Client: The target is a muconolactone isomerase domain-containing protein from the Bacteroidota/Chlorobiota group, possibly just one domain of it: MIIMYEFLADIDLPVPFTEEFLNLVPRQRAQVNKLMHEGVISSYALSIESGKLWINLIAESEEKVSELLNSFPIAPFISYTVHKLTFHNSINLKIPDFSLN

The starting binder is a nanobody, numbered sequentially along its chain: QVQLQESGGGLVQAGGSLRLSCAASGSMSDLGYVGWYRQAPGKEREQVAGINSVGETYYADSVKGRFTISRDNDTVYLQMNSLKPEDTAVYYCAARDKYAYGRRNNLKYWGQGTQVTVSS

Where does it sit?

Consultant: The site spans the target's helix residues E20, L24 and E62 to S71, the loop from F72 to I78, and strand residues D10, D12, K52 and S79 to V82. All structures and binding effects here are computed, with no experimental measurements behind them.

Client: Each round mutates the template, the best design so far. What about Y33K+S53A+Y101E, one mutation in each CDR?

Consultant: It is expected to be a weaker binder. In the template, Y33 rests against the target's P76, S53 grazes E67, and the backbone of Y101 hydrogen-bonds to E62. The variant cannot be placed reliably, so its contacts are unknown, but a glutamate beside the acidic E62 could be repelled.

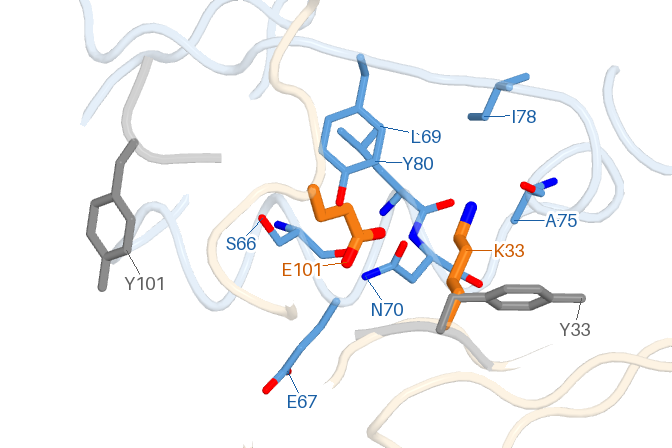
Y101E and Y33K overlaid on the template's pose near the target's S66, N70 and Y80, with old side chains gray, new ones orange and target residues blue. In every panel, a dashed line is a polar contact in that particular model; the text goes by what most predictions agree on, which may be fewer bonds.

Client: And A100P+G102R+N105D, all in CDR3?

Consultant: These are expected to reduce affinity. A100 and G102 only brush the target, while N105 pairs its backbone with the target's Y80. No dependable pose emerges. Adding a rigid proline and removing a flexible glycine might distort the loop that makes this pairing.

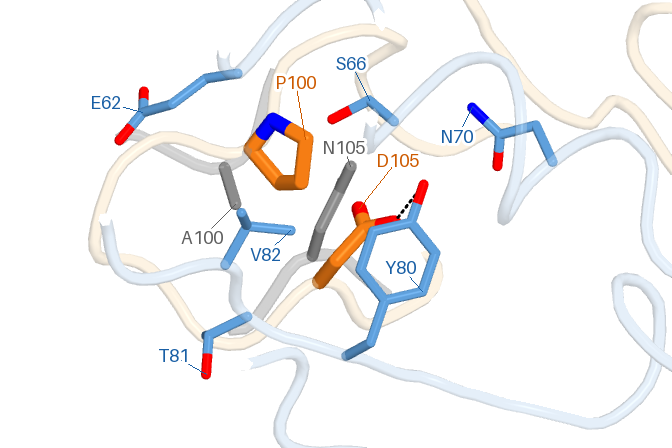
N105D and A100P with the target's E62, S66 and Y80.

Client: What does R104M+L107T do in CDR3?

Consultant: By the model, it is less likely to bind. R104 forms a salt bridge with the target's D12, despite the like charge of K52 nearby, and L107 has no consistent contact. The new pose is uncertain, but uncharged methionine cannot replace that bridge.

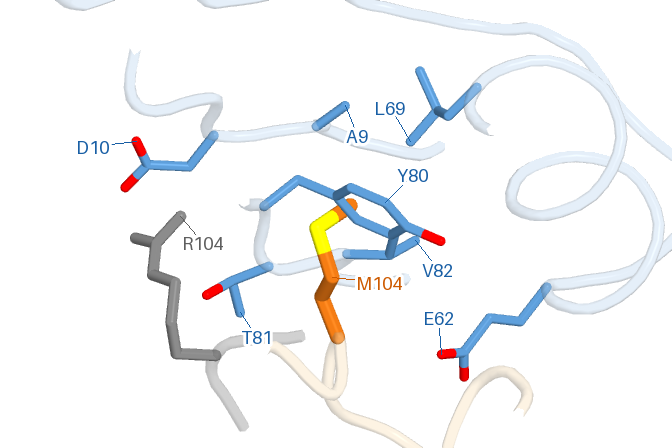
R104M overlaid on the template's pose near the target's D10, Y80 and T81.

Client: How about Y33I+N52R, in CDR1 and CDR2?

Consultant: A weaker binder is expected. The mutations replace a ring against the target's P76 and a compact side chain against N70. Arginine may be too long for that spot, though there is no trustworthy pose to check.

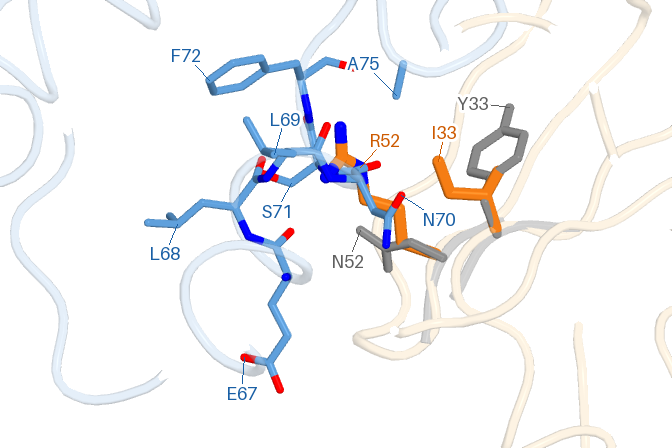
N52R and Y33I overlaid on the template's pose near the target's N70, S71 and A75.

Client: What about Y33R in CDR1 with Y99N+N105S in CDR3?

Consultant: The combination is expected to lower affinity, and its placement is unresolved. It removes the rings lying against the target's P76 and E63 and shortens the side chain at Y80. Lost nonpolar surface is a possible cause, but the three effects cannot be separated.

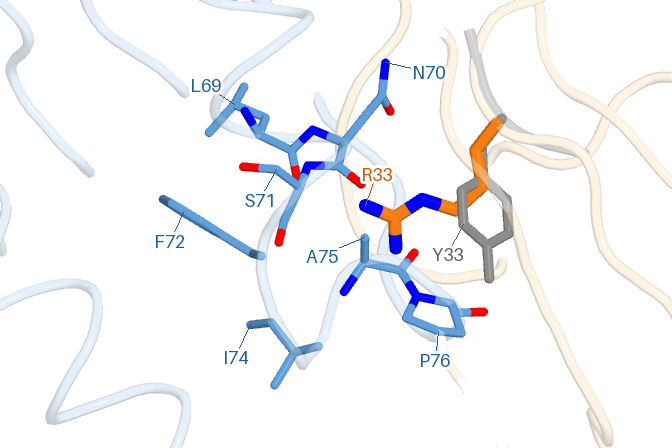
Y33R overlaid on the template's pose near the target's N70, A75 and P76.

Client: And N52E+E56R in CDR2, together with Y99D?

Consultant: The model makes this less likely to bind and gives no firm pose. E56 only skims the target's S71. The other mutations put acids where the template meets N70 and E63, on a helix already rich in glutamate, so repulsion is plausible.

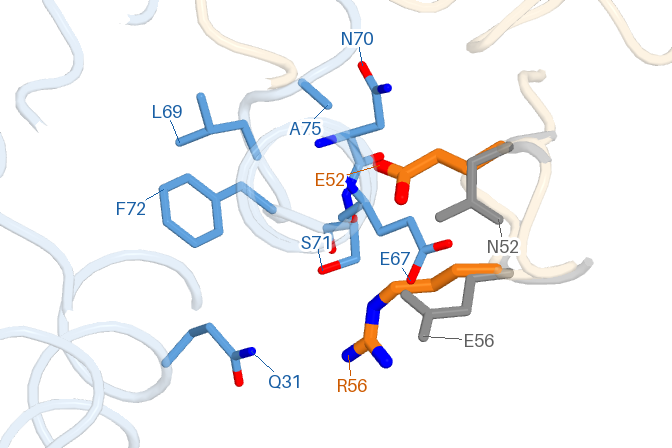
E56R and N52E overlaid on the template's pose near the target's E67, N70 and S71.

Client: How does N52D+Y101P fare?

Consultant: It is expected to bind more weakly. Aspartate keeps asparagine's size beside the target's N70 but adds charge, and proline lacks the backbone NH that Y101 may offer to E62. With the pose unsettled, both explanations are inferences.

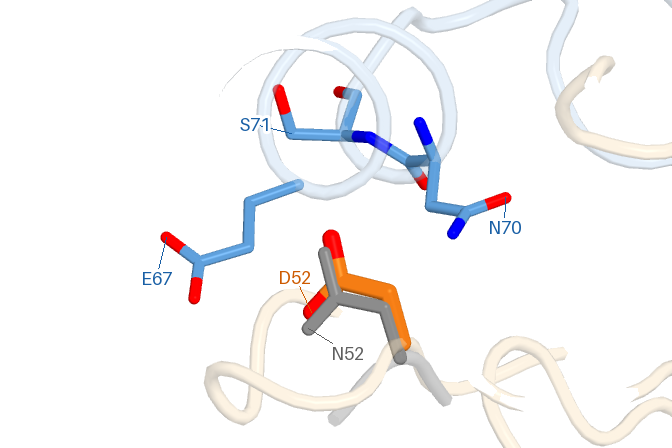
N52D overlaid on the template's pose near the target's E67, N70 and S71.

Client: What about G32I in CDR1 plus Y101L?

Consultant: Reduced affinity is expected, with no reliable placement. G32 just reaches the target's N70, and a branched side chain could crowd that space. Leucine could in principle keep the backbone bond to E62, so that contact does not explain the result.

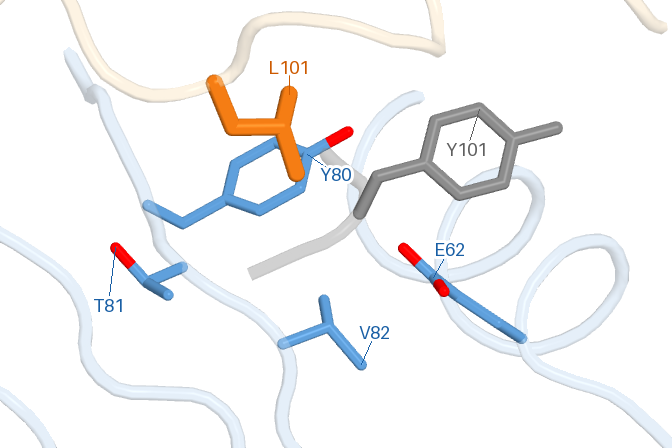
Y101L overlaid on the template's pose near the target's E62, Y80 and V82.

Client: And Y101F+R103H+R104Q along CDR3?

Consultant: This variant is less likely to bind, by the model, and its pose is doubtful. Phenylalanine keeps the ring, and R103 only grazes the target's Y80 and T81. The clearest chemical loss is the charge that pairs R104 with D12.

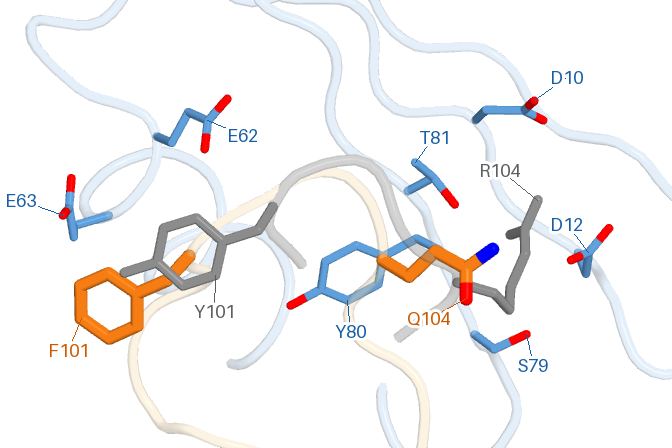
R104Q and Y101F with the target's D12, E62 and Y80.

Client: What happens with Y33D+S53D+R104Y?

Consultant: It is expected to be a weaker binder. The new contacts cannot be established, but it trades the ring at the target's P76 for an acid, adds another near E67 and removes the partner of D12. An acidic site would plausibly disfavor that shift in charge.

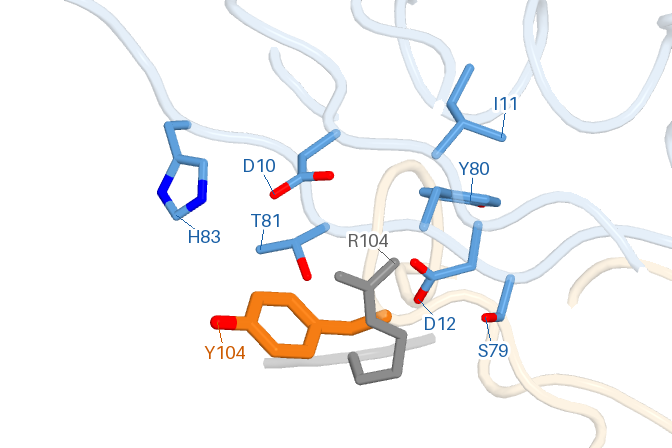
R104Y overlaid on the template's pose near the target's D10, D12 and S79.

Client: How about Y99Q+Y101R in CDR3?

Consultant: Affinity is expected to stay about the same, so the template is unchanged. The tyrosines meet the target's E63 and E62, where arginine might compensate for lost ring contact. The pose is too uncertain to confirm that.

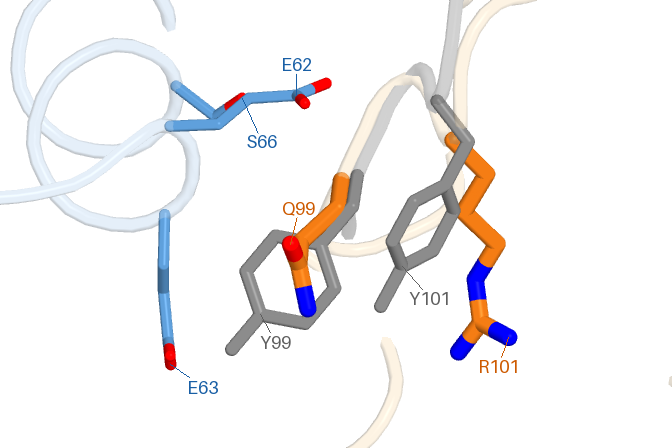
Y99Q and Y101R with the target's E62, E63 and S66.

Client: And V54W+Y58L in CDR2, with A100V?

Consultant: These are expected to reduce affinity. V54 has no stable contact and A100 only light ones, but Y58 hydrogen-bonds to the target's E20 and covers L24, P76 and F77. Leucine offers less surface and no hydroxyl, which may matter, although no credible pose shows it.

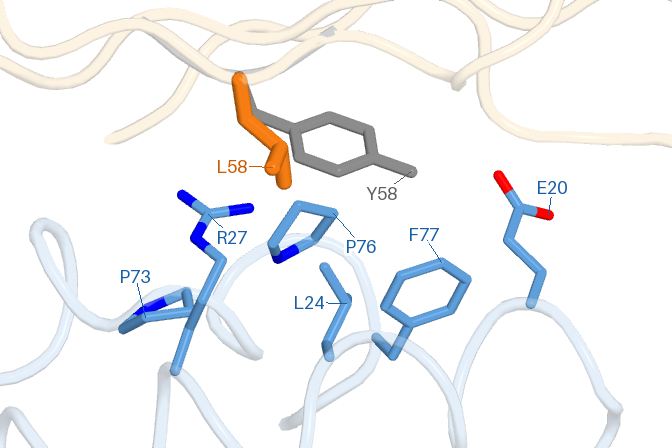
Y58L overlaid on the template's pose near the target's E20, L24, P76 and F77.

Client: What does E56V+Y58W+Y99L do?

Consultant: It is expected to be a much stronger binder, and it becomes the template. W58 leaves the tyrosine's E20 bond behind and lies along the target's N70 to P73, A75 and P76, hydrogen-bonding to the backbone of F72 and P73. L99 reaches E62 as well as E63, while V56 still only skims S71.

Elsewhere, the binder's Y37 bonds to the P76 backbone, N52 bonds to S71, and V54 meets E67. A broader ring and the removal of an acid could both help, but no mutation can take sole credit.

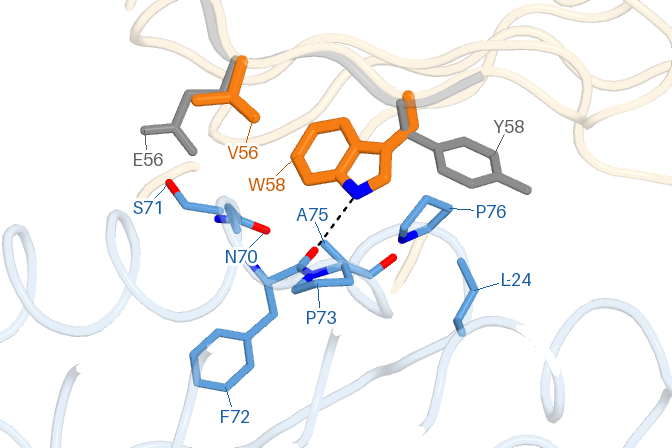
Y58W and E56V with the target's S71, F72, P73 and P76.

Client: From there, what about N52T+N105S?

Consultant: The pair is expected to enhance affinity greatly and is carried forward. T52 keeps its contact and backbone hydrogen bond with the target's N70 but drops the bond to S71. S105 keeps the backbone pairing and contact with Y80 while losing another hydrogen bond to it.

The binder's framework Q47 takes over from Y37 in bonding to the P76 backbone, V54 gains N70 and S71, and W58 leaves N70. Smaller side chains may let the surfaces settle together. N105S also appears in the weaker Y33R+Y99N+N105S variant, so it guarantees nothing by itself.

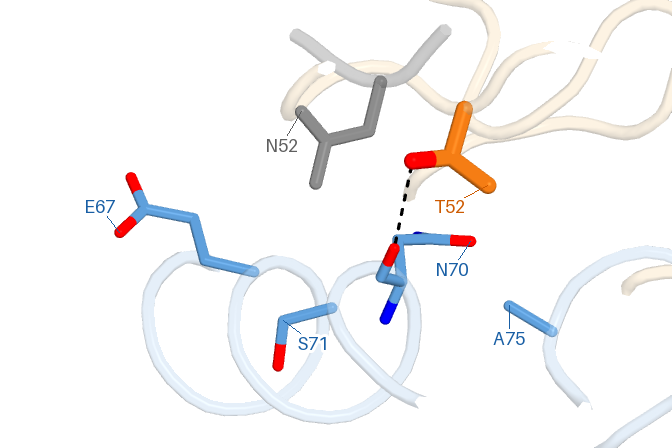
N52T with the target's E67, N70 and S71.

Client: And W58I+R104S?

Consultant: By the model, that is far less likely to bind. In the current template, W58 covers the target's E20, L24, P76 and F77, whereas isoleucine reaches only P76 and F77. S104 gives up the D12 salt bridge and the S79 hydrogen bonds, merely brushing the strand.

The binder's framework also loses contact with E20 and F77. New contacts from V56 to P76 and from R96 to the I78 backbone apparently cannot compensate.

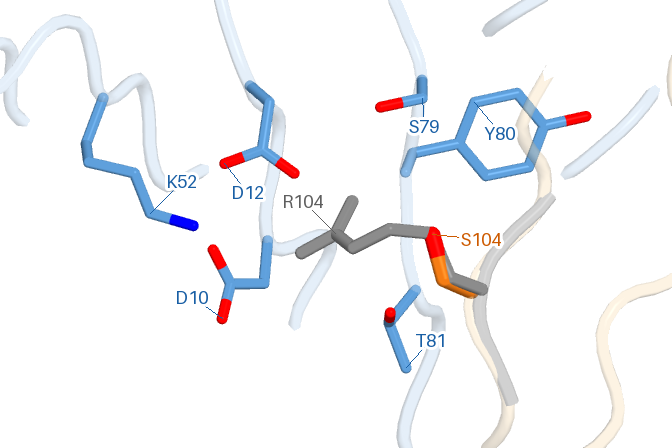
R104S with the target's D12, K52, S79 and Y80.

Client: What about S53K+V54T in CDR2?

Consultant: A much weaker binder is expected, with no dependable pose. S53 lightly touches the target's N70, and V54 nestles against E67, N70 and S71. Threonine makes that contact more polar, and lysine may not fit. Positive charge near an acidic helix is evidently not enough.

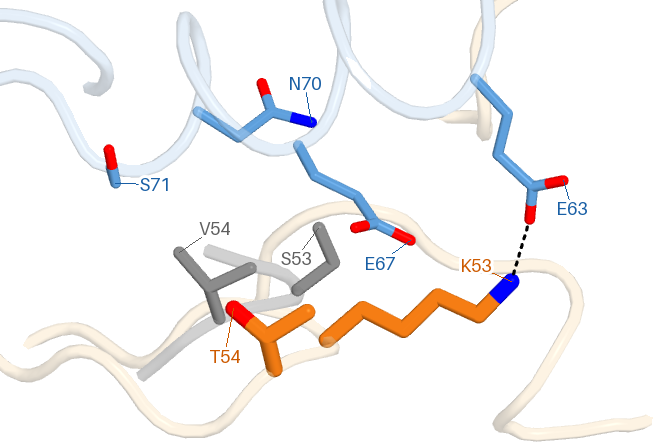
V54T and S53K with the target's E67, N70 and S71.

Client: How does Y33F+V56F+N106Y fare, across the three CDRs?

Consultant: It is expected to reduce affinity sharply, and its placement is unclear. Phenylalanine keeps a ring for the target's P76, but V56 against S71 and N106 at the edge of S79 both become bulky aromatics. Crowding is one possible reason.

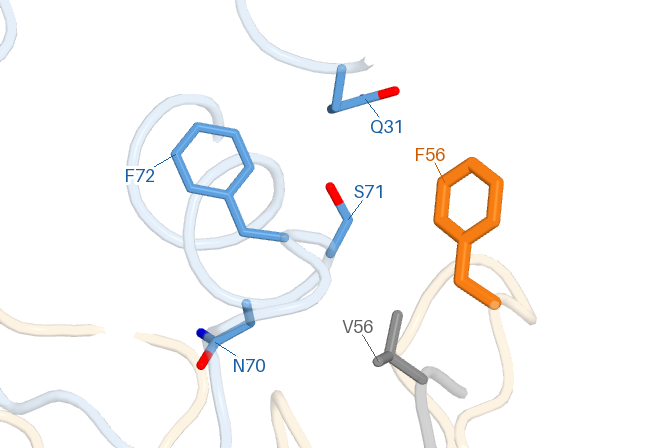
V56F with the target's N70, S71 and F72.

Client: And D97Y+K98Y+L99S in CDR3?

Consultant: It is expected to be a weaker binder. Position 97 still only grazes the target's Y80. Y98 keeps the backbone bonds to S66 and Y80 and adds contacts along E63, S66 and E67, while S99 swaps leucine's packing against E62 and E63 for a hydrogen bond to E62.

The binder also loses Q47 against F77, V54 against N70 and the D61 backbone bond to E20. Local gains seem to cost fit elsewhere.

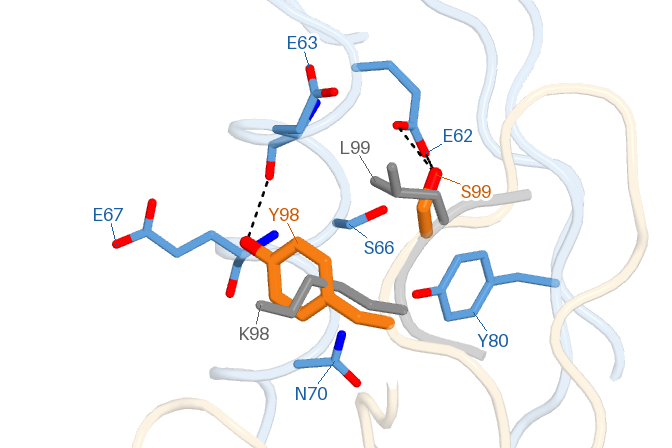
K98Y and L99S with the target's E62, E63, S66 and E67.

Client: Which design is best overall?

Consultant: The one carrying N52T+E56V+Y58W+Y99L+N105S. Its interface is confidently modelled, and it is expected to be a much stronger binder than the start.

Its sequence is: QVQLQESGGGLVQAGGSLRLSCAASGSMSDLGYVGWYRQAPGKEREQVAGITSVGVTWYADSVKGRFTISRDNDTVYLQMNSLKPEDTAVYYCAARDKLAYGRRSNLKYWGQGTQVTVSS

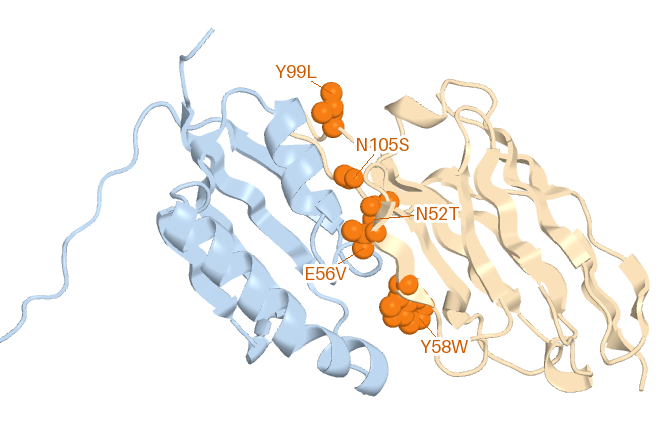
The whole final complex, with the target pale blue, the binder pale orange and side chains that differ from the start as orange spheres.

Client: So what does this target want from a binder?

Consultant: The predictions favor aromatic cover for its nonpolar patch, with W58 over L24, P76 and F77, and Y33 against P76. Along its helix they favor compact, uncharged side chains: T52, V54 and V56 around N70 and S71, and L99 against E62 and E63.

Polar contacts anchor the rest. R104 pairs with the target's D12 and bonds to S79, R96 bonds to N70 and the A75 backbone, and Q47 bonds to the P76 backbone. The CDR3 backbone engages E62, S66 and Y80, with a small serine at 105.

The predictions argue against added acids facing the helix, shrinking position 58, replacing R104 or Y33, bulky residues at 52 to 56, and prolines in CDR3. Because every round changes several residues, these preferences are inferred from combinations.